Mutations in a minibinder against a Clostridiaceae NUDIX protein

The binder covers a pair of strands rich in aromatic residues, the loop joining them and neighboring loops on a NUDIX domain-containing protein from a Clostridiaceae bacterium. All structures and binding outcomes here are predictions from modeled interfaces, not measurements.

Target sequence: MLQQNCAGGIVFYKKQVLLTQNEKNEWSFPKGRIRGDRTPEQTALDSVLSDTGVNGEILNMAGTTSYEFFSIGRQCPVRNHVIWYTMLSHSDETDAADLHGVVRAVFFDFKEAIKQVTYSQDKSILMMAWQQFTE

Starting binder, 80 residues: MLSPAERELLRAVRLFAEWARRRGFRVEIALGDPPYRRLTSSDEDSTIYIPFADLRIGEEKIVPVTLNGRSLTLVITRIQ

This is the structural model for those sequences.
């Protein structure tokens, strides 16, 4: 089993939350692999920008998630560890990066975002980020 | 006769099916063409994420997979 470290952003604009939709119709948050000497913070900011066109400003670390997936290309299971940052955007304009498998990038009202997010683990981290954002 | 790319994809699917079976999932290859959608990502990182808590027993998930320009559609069923 391979180990993978990622960082991503839970981005707020007013009371709206940025979600990305992949080619499997799954809604989640923008993230990317931490590579080289890049920090998790820089990785999260770069991934949000490159996946969605959104310039985020980190407010705080929201938490971490960990899960397993199977990589068809690597032909093995991968344990993925993700560091999540709460971020602020000053705009709701998006530009989904189709070359990164991002079919759509959309700001949803928070209550709708909770319903749209595909996986329960992502719903949990969104709730944590929301609590921190509204404090 | 299967091409090298087709053999590689089937090998990857077989390995995934073994991994999934140990987690209480049955994997089947759907007959016919996969549901068409615009594919804009590289097939180098086709991934399958099935959180056990998000599927009920008997529930199915349809997952397209691609490797080296070849595609299959999988039907993944939670059985335990």
């Amino acid at each position: 089993m391979l180990q993978q470290n990622c960082a991503g952003g839970i981005v707020f604009y007013k009371k709206q939350v940025l979600l990305t939709q992949n080619e499997k119709n799954e809604w989640s948050f923008p993230k990317g692999r931490i590579r080289g000497d890049r920090t998790p913070e820089q990785t999260a900011l770069d991934s949000v920008l490159s996946d969605t066109g959104v310039n985020g400003e980190i407010l705080n670390m929201a938490g971490t998630t960990s899960y397993e997936f199977f990589s068809i290309g690597r032909q093995c299971p991968v344990r993925n560890h993700v560091i999540w940052y709460t971020m602020l955007s000053h705009s709701d304009e998006t530009d989904a990066a189709d070359l990164h498998g991002v079919v759509r990038a959309v700001f949803f009202d928070f209550k709708e975002a909770i319903k749209q997010v595909t996986y329960s683990q992502d719903k949990s981290i969104l709730m944590m980020a929301w609590q921190q954002f509204t404090e | 006769m299967l091409s090298p790319a087709e053999r590689e994809l089937l090998r990857a699917v077989r390995l995934f099916a073994e991994w999934a079976r140990r987690r209480g999932f049955r994997v089947e290859i759907a007959l016919g063409d996969p549901p068409y959608r615009r594919l804009t990502s590289s097939d180098e990182d086709s991934t399958i994420y099935i959180p056990f808590a998000d599927l009920r027993i008997g529930e199915e998930k349809i997952v397209p997979v691609t490797l080296n320009g070849r595609s299959l559609t999988l039907v993944i069923t939670r059985i335990q």

Each mutant is built on and compared with the working design, the best so far. Mutated residues belong to the binder, and the residues they contact belong to the target.

1. Three loop mutations come together: serine 46 to aspartate, threonine 47 to aspartate and isoleucine 48 to valine. The old residues form backbone hydrogen bonds with target Ile72, Lys24 and Phe70, respectively. With these installed, the binder is predicted to be superior and becomes the working design. The bonds persist, and binder Tyr36 gains contact with target Glu23. The added negative charge may suit nearby target Lys24 and Arg74.

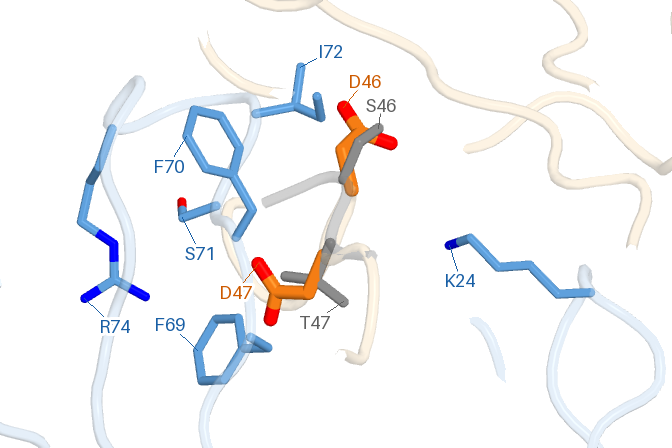
Threonine 47 to aspartate and serine 46 to aspartate near target Lys24, Ile72 and Arg74, with old side chains gray, new ones orange and target residues blue. Each close-up shows one of several predicted models, with close polar atoms joined by dashes; some don't hold up in repeat predictions, and the text doesn't count them.

2. The mutations are leucine 9 to phenylalanine and proline 64 to lysine, with phenylalanine 52 to tryptophan in a loop. Helical Leu9 grazes target Ile72, strand residue Pro64 rests against Lys24, and Phe52 has no steady partner. The set hinders predicted binding. Trp52 only brushes Glu68, the other two lose contact, and binder Asp47 loses its bond to Lys24. The new lysine may repel that target lysine.

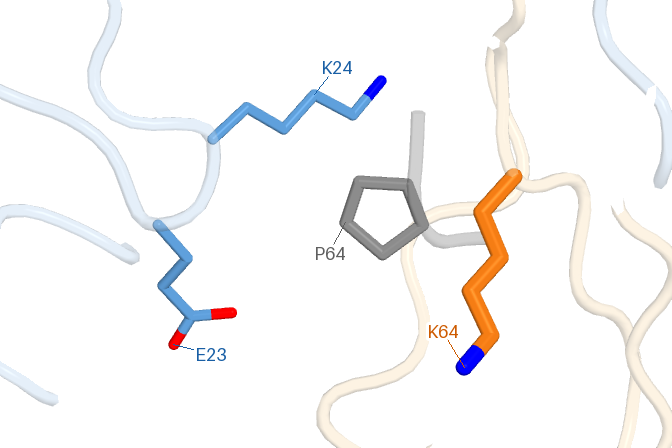
Proline 64 to lysine beside target Glu23 and Lys24.

3. This mutant combines phenylalanine 16 to leucine, on the helix against target Phe70, with leucine 31 to aspartate, in a loop without steady target contact. Predicted binding is improved, and both are carried forward. Leu16 still meets Phe70 and Asp31 has no partner, so the contacts leave the gain unexplained.

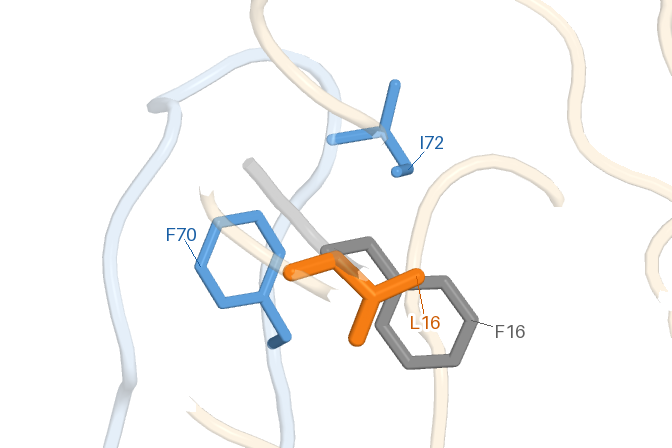
Phenylalanine 16 to leucine beside target Phe70 and Ile72.

4. Leucine 16 to asparagine accompanies serine 41 to aspartate and tyrosine 49 to phenylalanine. Leu16 touches target Phe70; in the loop, Ser41 bonds backbone to backbone with Leu99, and Tyr49 lies against Tyr67 and Tyr119. The modeled binder grips less firmly. Asn16 and Phe49 keep their partners, but Asp41 loses its bond. That loss, or a polar amide against Phe70, may be responsible.

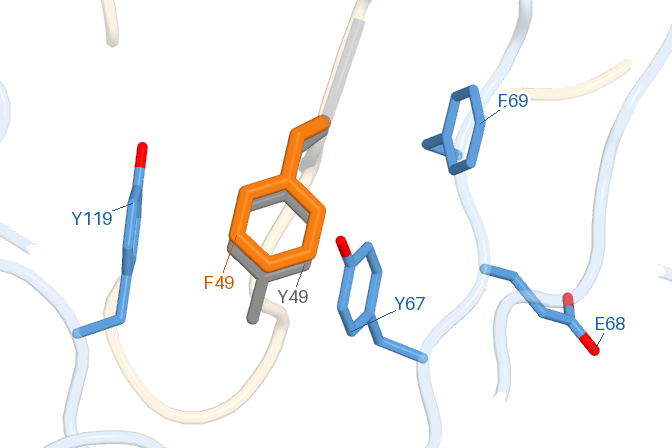
Tyrosine 49 to phenylalanine near target Tyr67 and Tyr119.

5. Leucine 16 to phenylalanine and valine 48 to isoleucine restore starting residues at positions touching target Phe70 and, for Val48, Ile72. The binder is predicted to be inferior. Both keep their contacts, while binder Trp19 loses target Glu68. The added bulk may shift the helix.

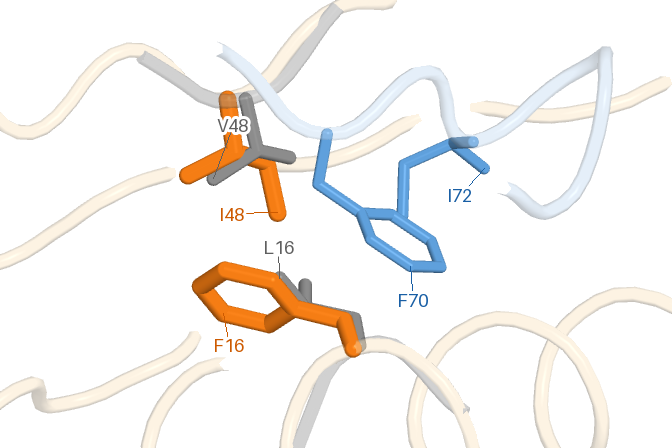
Valine 48 to isoleucine and leucine 16 to phenylalanine beside target Phe70 and Ile72.

6. The mutations are alanine 12 to leucine, arginine 23 to tyrosine and tyrosine 36 to asparagine. On the helix, Ala12 sits against target Ile72 and Gln75, and Arg23 forms a salt bridge with Glu68; loop residue Tyr36 touches Glu23 and Lys24. The set greatly hinders predicted binding. Tyr23 hydrogen bonds to Glu68, Asn36 loses contact, and both Leu12 and binder Val65 lose Ile72. Leucine may be too large to let the helix settle there.

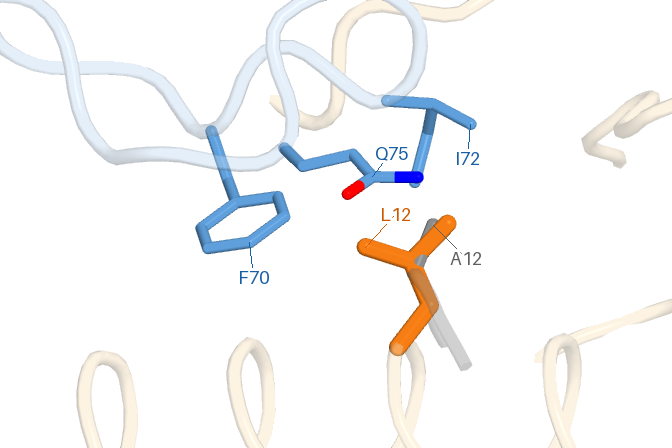
Alanine 12 to leucine near target Ile72 and Gln75.

7. Glutamate 8 to asparagine changes a helix residue grazing target Gln75, and tyrosine 36 to glutamate removes the ring against Glu23 and Lys24. Predicted binding is preserved, and the working design stands. Asn8 hydrogen bonds to Gln75, while Glu36 has no steady partner. The changes may offset each other, or both may matter little.

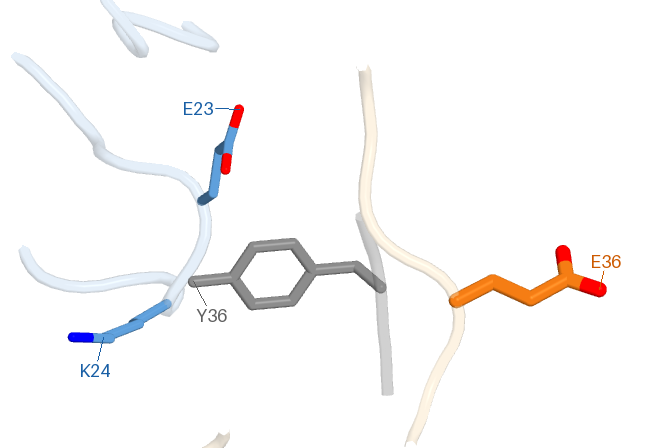
Tyrosine 36 to glutamate near target Glu23 and Lys24.

8. Tyrosine 36 to phenylalanine joins aspartate 46 to valine and valine 48 to threonine. Tyr36 touches target Glu23 and Lys24, Asp46 bonds to the backbone of Ile72 and Gly73, and Val48 to that of Phe70. The predicted grip is weaker. Phe36 and Val46 lose contact and Thr48 only skims the surface, although binder Asp47 gains a salt bridge with target Arg74. The lost backbone pairing probably outweighs it.

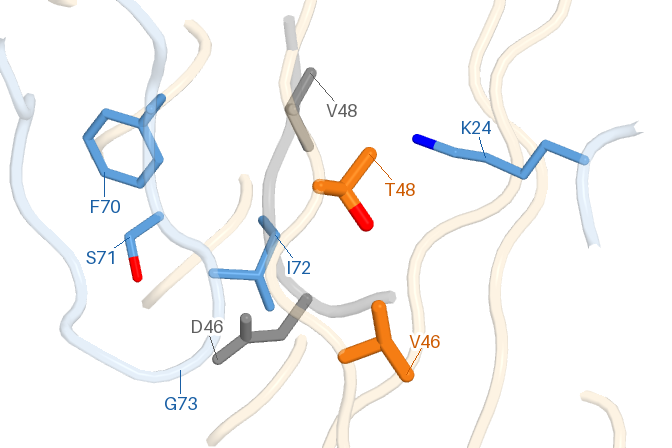
Valine 48 to threonine and aspartate 46 to valine along target Phe70 to Gly73.

9. The mutations are alanine 12 to aspartate, leucine 15 to methionine and proline 51 to alanine. Ala12 touches target Ile72 and Gln75, its helix neighbor Leu15 meets Phe70, and loop residue Pro51 rests on Tyr119. The binder is predicted to be far inferior. No reliable placement emerges, so new contacts are unknown. Burying a charge against Ile72 is one plausible cause.

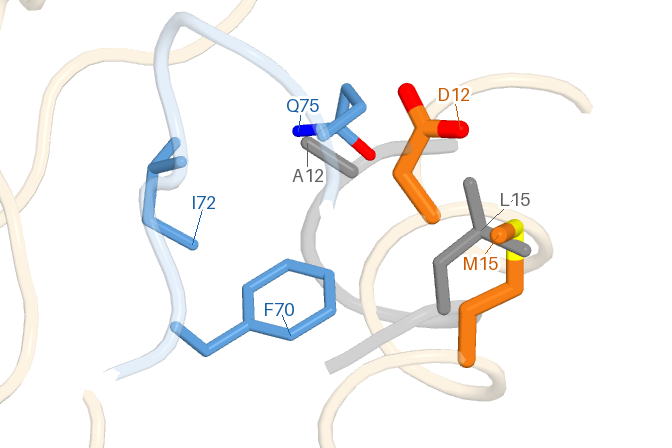
Alanine 12 to aspartate and leucine 15 to methionine near target Phe70, Ile72 and Gln75.

10. The loop receives arginine 37 to leucine, serine 41 to leucine and aspartate 47 to threonine. Arg37 grazes target Glu23, Ser41 bonds to Leu99, and Asp47 contacts Lys24 and Phe69. The combination severely hinders predicted binding, and the model cannot place the binder with confidence. The starting design accommodates Thr47, so the leucines may be disturbing the loop.

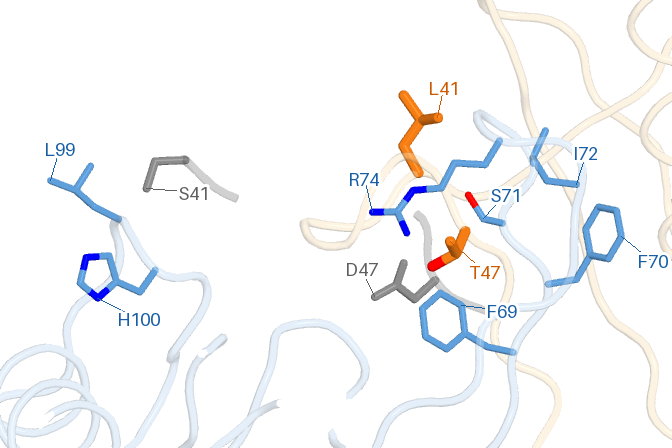
Aspartate 47 to threonine and serine 41 to leucine with target Phe69, Arg74 and Leu99.

11. Aspartate 45 to asparagine removes a loop charge near the like-charged target Glu23, and leucine 67 to methionine changes a strand residue against Ile72. Predicted binding is about the same, and neither is kept. Asn45 hydrogen bonds to Glu23, and Met67 still covers Ile72. Relieving the repulsion apparently brings little net benefit.

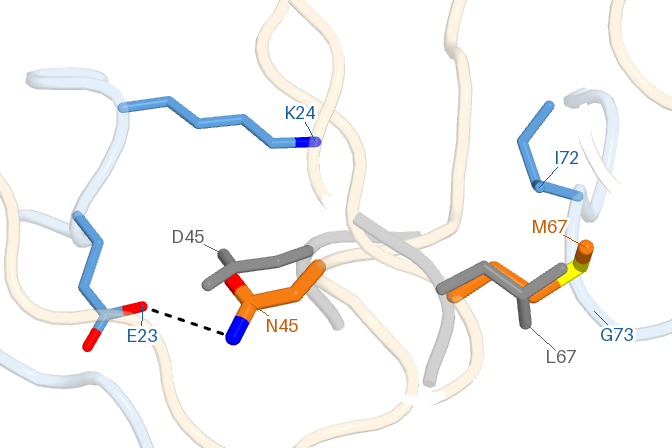
Aspartate 45 to asparagine and leucine 67 to methionine near target Glu23 and Ile72.

12. The mutations are arginine 23 to asparagine, threonine 40 to histidine and aspartate 46 to glutamine. Arg23 pairs with target Glu68, loop residue Thr40 skims Glu23 and Asp98, and Asp46 holds Ile72 and Gly73. The modeled binder grips just as firmly and is not adopted. His40 hydrogen bonds to Glu23 and Asp98, the salt bridge disappears, and Gln46 keeps only the backbone pairing with Ile72. Gains and losses may cancel.

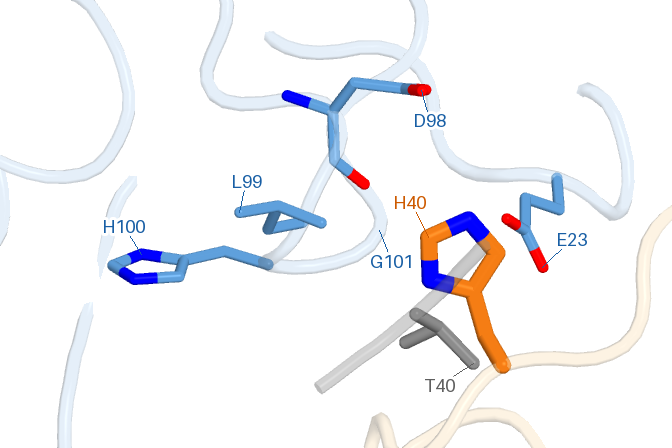
Threonine 40 to histidine near target Glu23, Asp98 and Leu99.

13. Leucine 16 to phenylalanine, against target Phe70, now accompanies phenylalanine 52 to lysine, which has no steady partner. The binder is predicted to be superior and becomes the working design. Phe16 touches Phe70 and Lys52 remains free, so the contacts offer no explanation. Phe16 also appears in the unfavorable mutant 5, suggesting that the accompanying mutations matter.

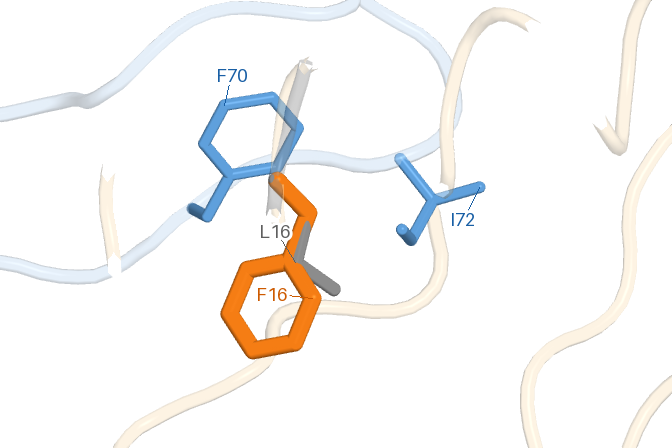
Leucine 16 to phenylalanine beside target Phe70 and Ile72.

14. Aspartate 45 to arginine is paired with aspartate 46 to leucine. In this working design, Asp45 forms a salt bridge with target Arg74, and Asp46 pairs with the Ile72 backbone. The pair hinders predicted binding. Both new residues make only glancing contacts, and binder Ala12 loses Ile72, although binder Tyr49 gains Phe69. Charge reversal near Arg74 and the lost pairing are likely contributors.

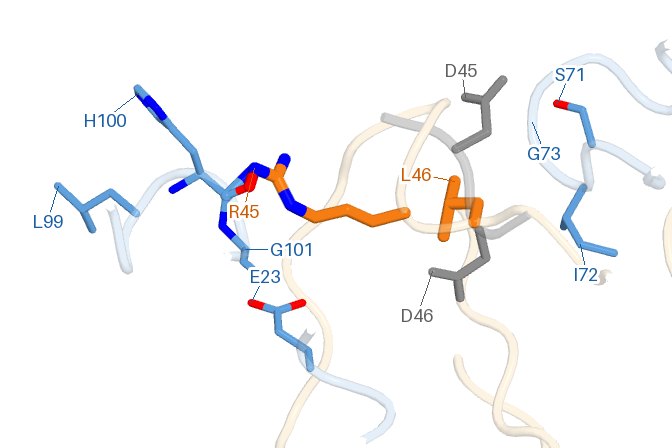
Aspartate 46 to leucine and aspartate 45 to arginine near target Glu23, Ile72 and Gly73.

15. Phenylalanine 16 to tyrosine and tyrosine 49 to methionine alter the contacts with target Phe70 and with Tyr67 and Tyr119, respectively. Predicted binding is impaired. Those contacts persist, and binder Asp46 and Pro64 even gain target Lys24, so the cause is unclear. Flexible methionine may fit between the tyrosines less well than a ring.

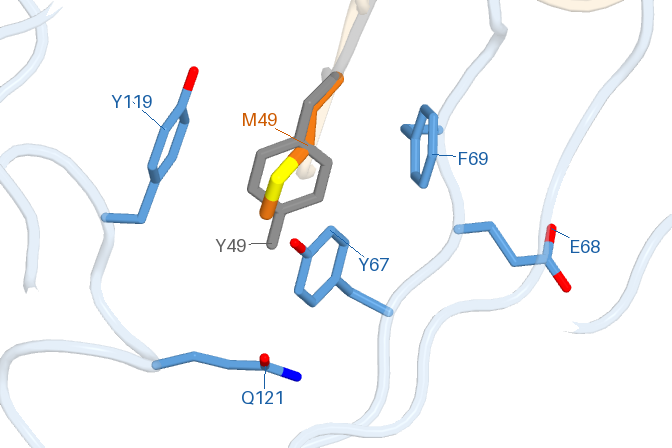
Tyrosine 49 to methionine near target Tyr67 and Tyr119.

16. Tyrosine 49 to leucine, against target Tyr67 and Tyr119, comes with aspartate 54 to valine, at a loop position that touches Tyr119 and hydrogen bonds to Ser120. The modeled binder grips far less firmly. Leu49 keeps its partners and adds Phe69, and binder Leu39 and Val63 gain contacts, but Val54 merely brushes Thr118. Losing the polar anchor on Ser120 probably contributes heavily.

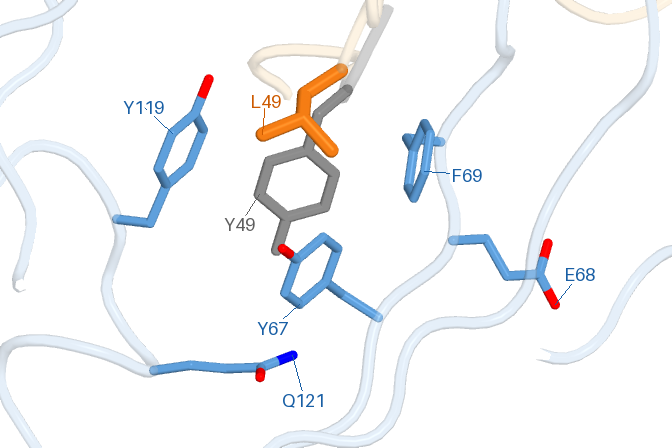
Tyrosine 49 to leucine near target Tyr67, Phe69 and Tyr119.

The best design is mutant 13, with a confidently modeled interface and far better predicted binding than the start. It differs by Asp31, Asp46, Asp47, Val48 and Lys52.

Final sequence: MLSPAERELLRAVRLFAEWARRRGFRVEIADGDPPYRRLTSSDEDDDVYIPKADLRIGEEKIVPVTLNGRSLTLVITRIQ

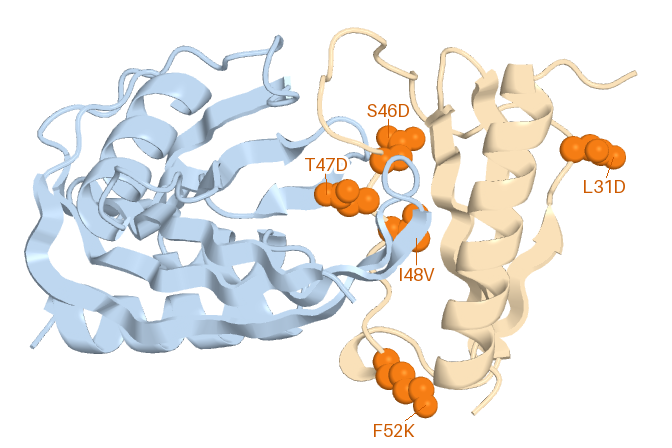
The final complex, with the target pale blue, the binder pale orange and side chains that differ from the start as orange spheres.

The predictions favor a binder that pairs its backbone with target Phe70 and Ile72 through positions 48 and 46, with valine at 48 and polar residues, such as aspartate, at 46 and 47. Nonpolar binder side chains surround the same patch: small Ala12, Val65 and Leu67 against Ile72, and Leu15, Trp19 and phenylalanine or leucine at 16 against Phe70. At target Tyr119, they favor retaining binder Tyr49 and Pro51, with Asp54 bonding to target Ser120 and Lys61 pairing with target Glu26. Because mutations come in groups, individual effects remain inferences, but the predictions argue against bulk or charge at binder position 12, hydrophobic replacements at 46 or 54, and positive charge facing target Lys24 or Arg74.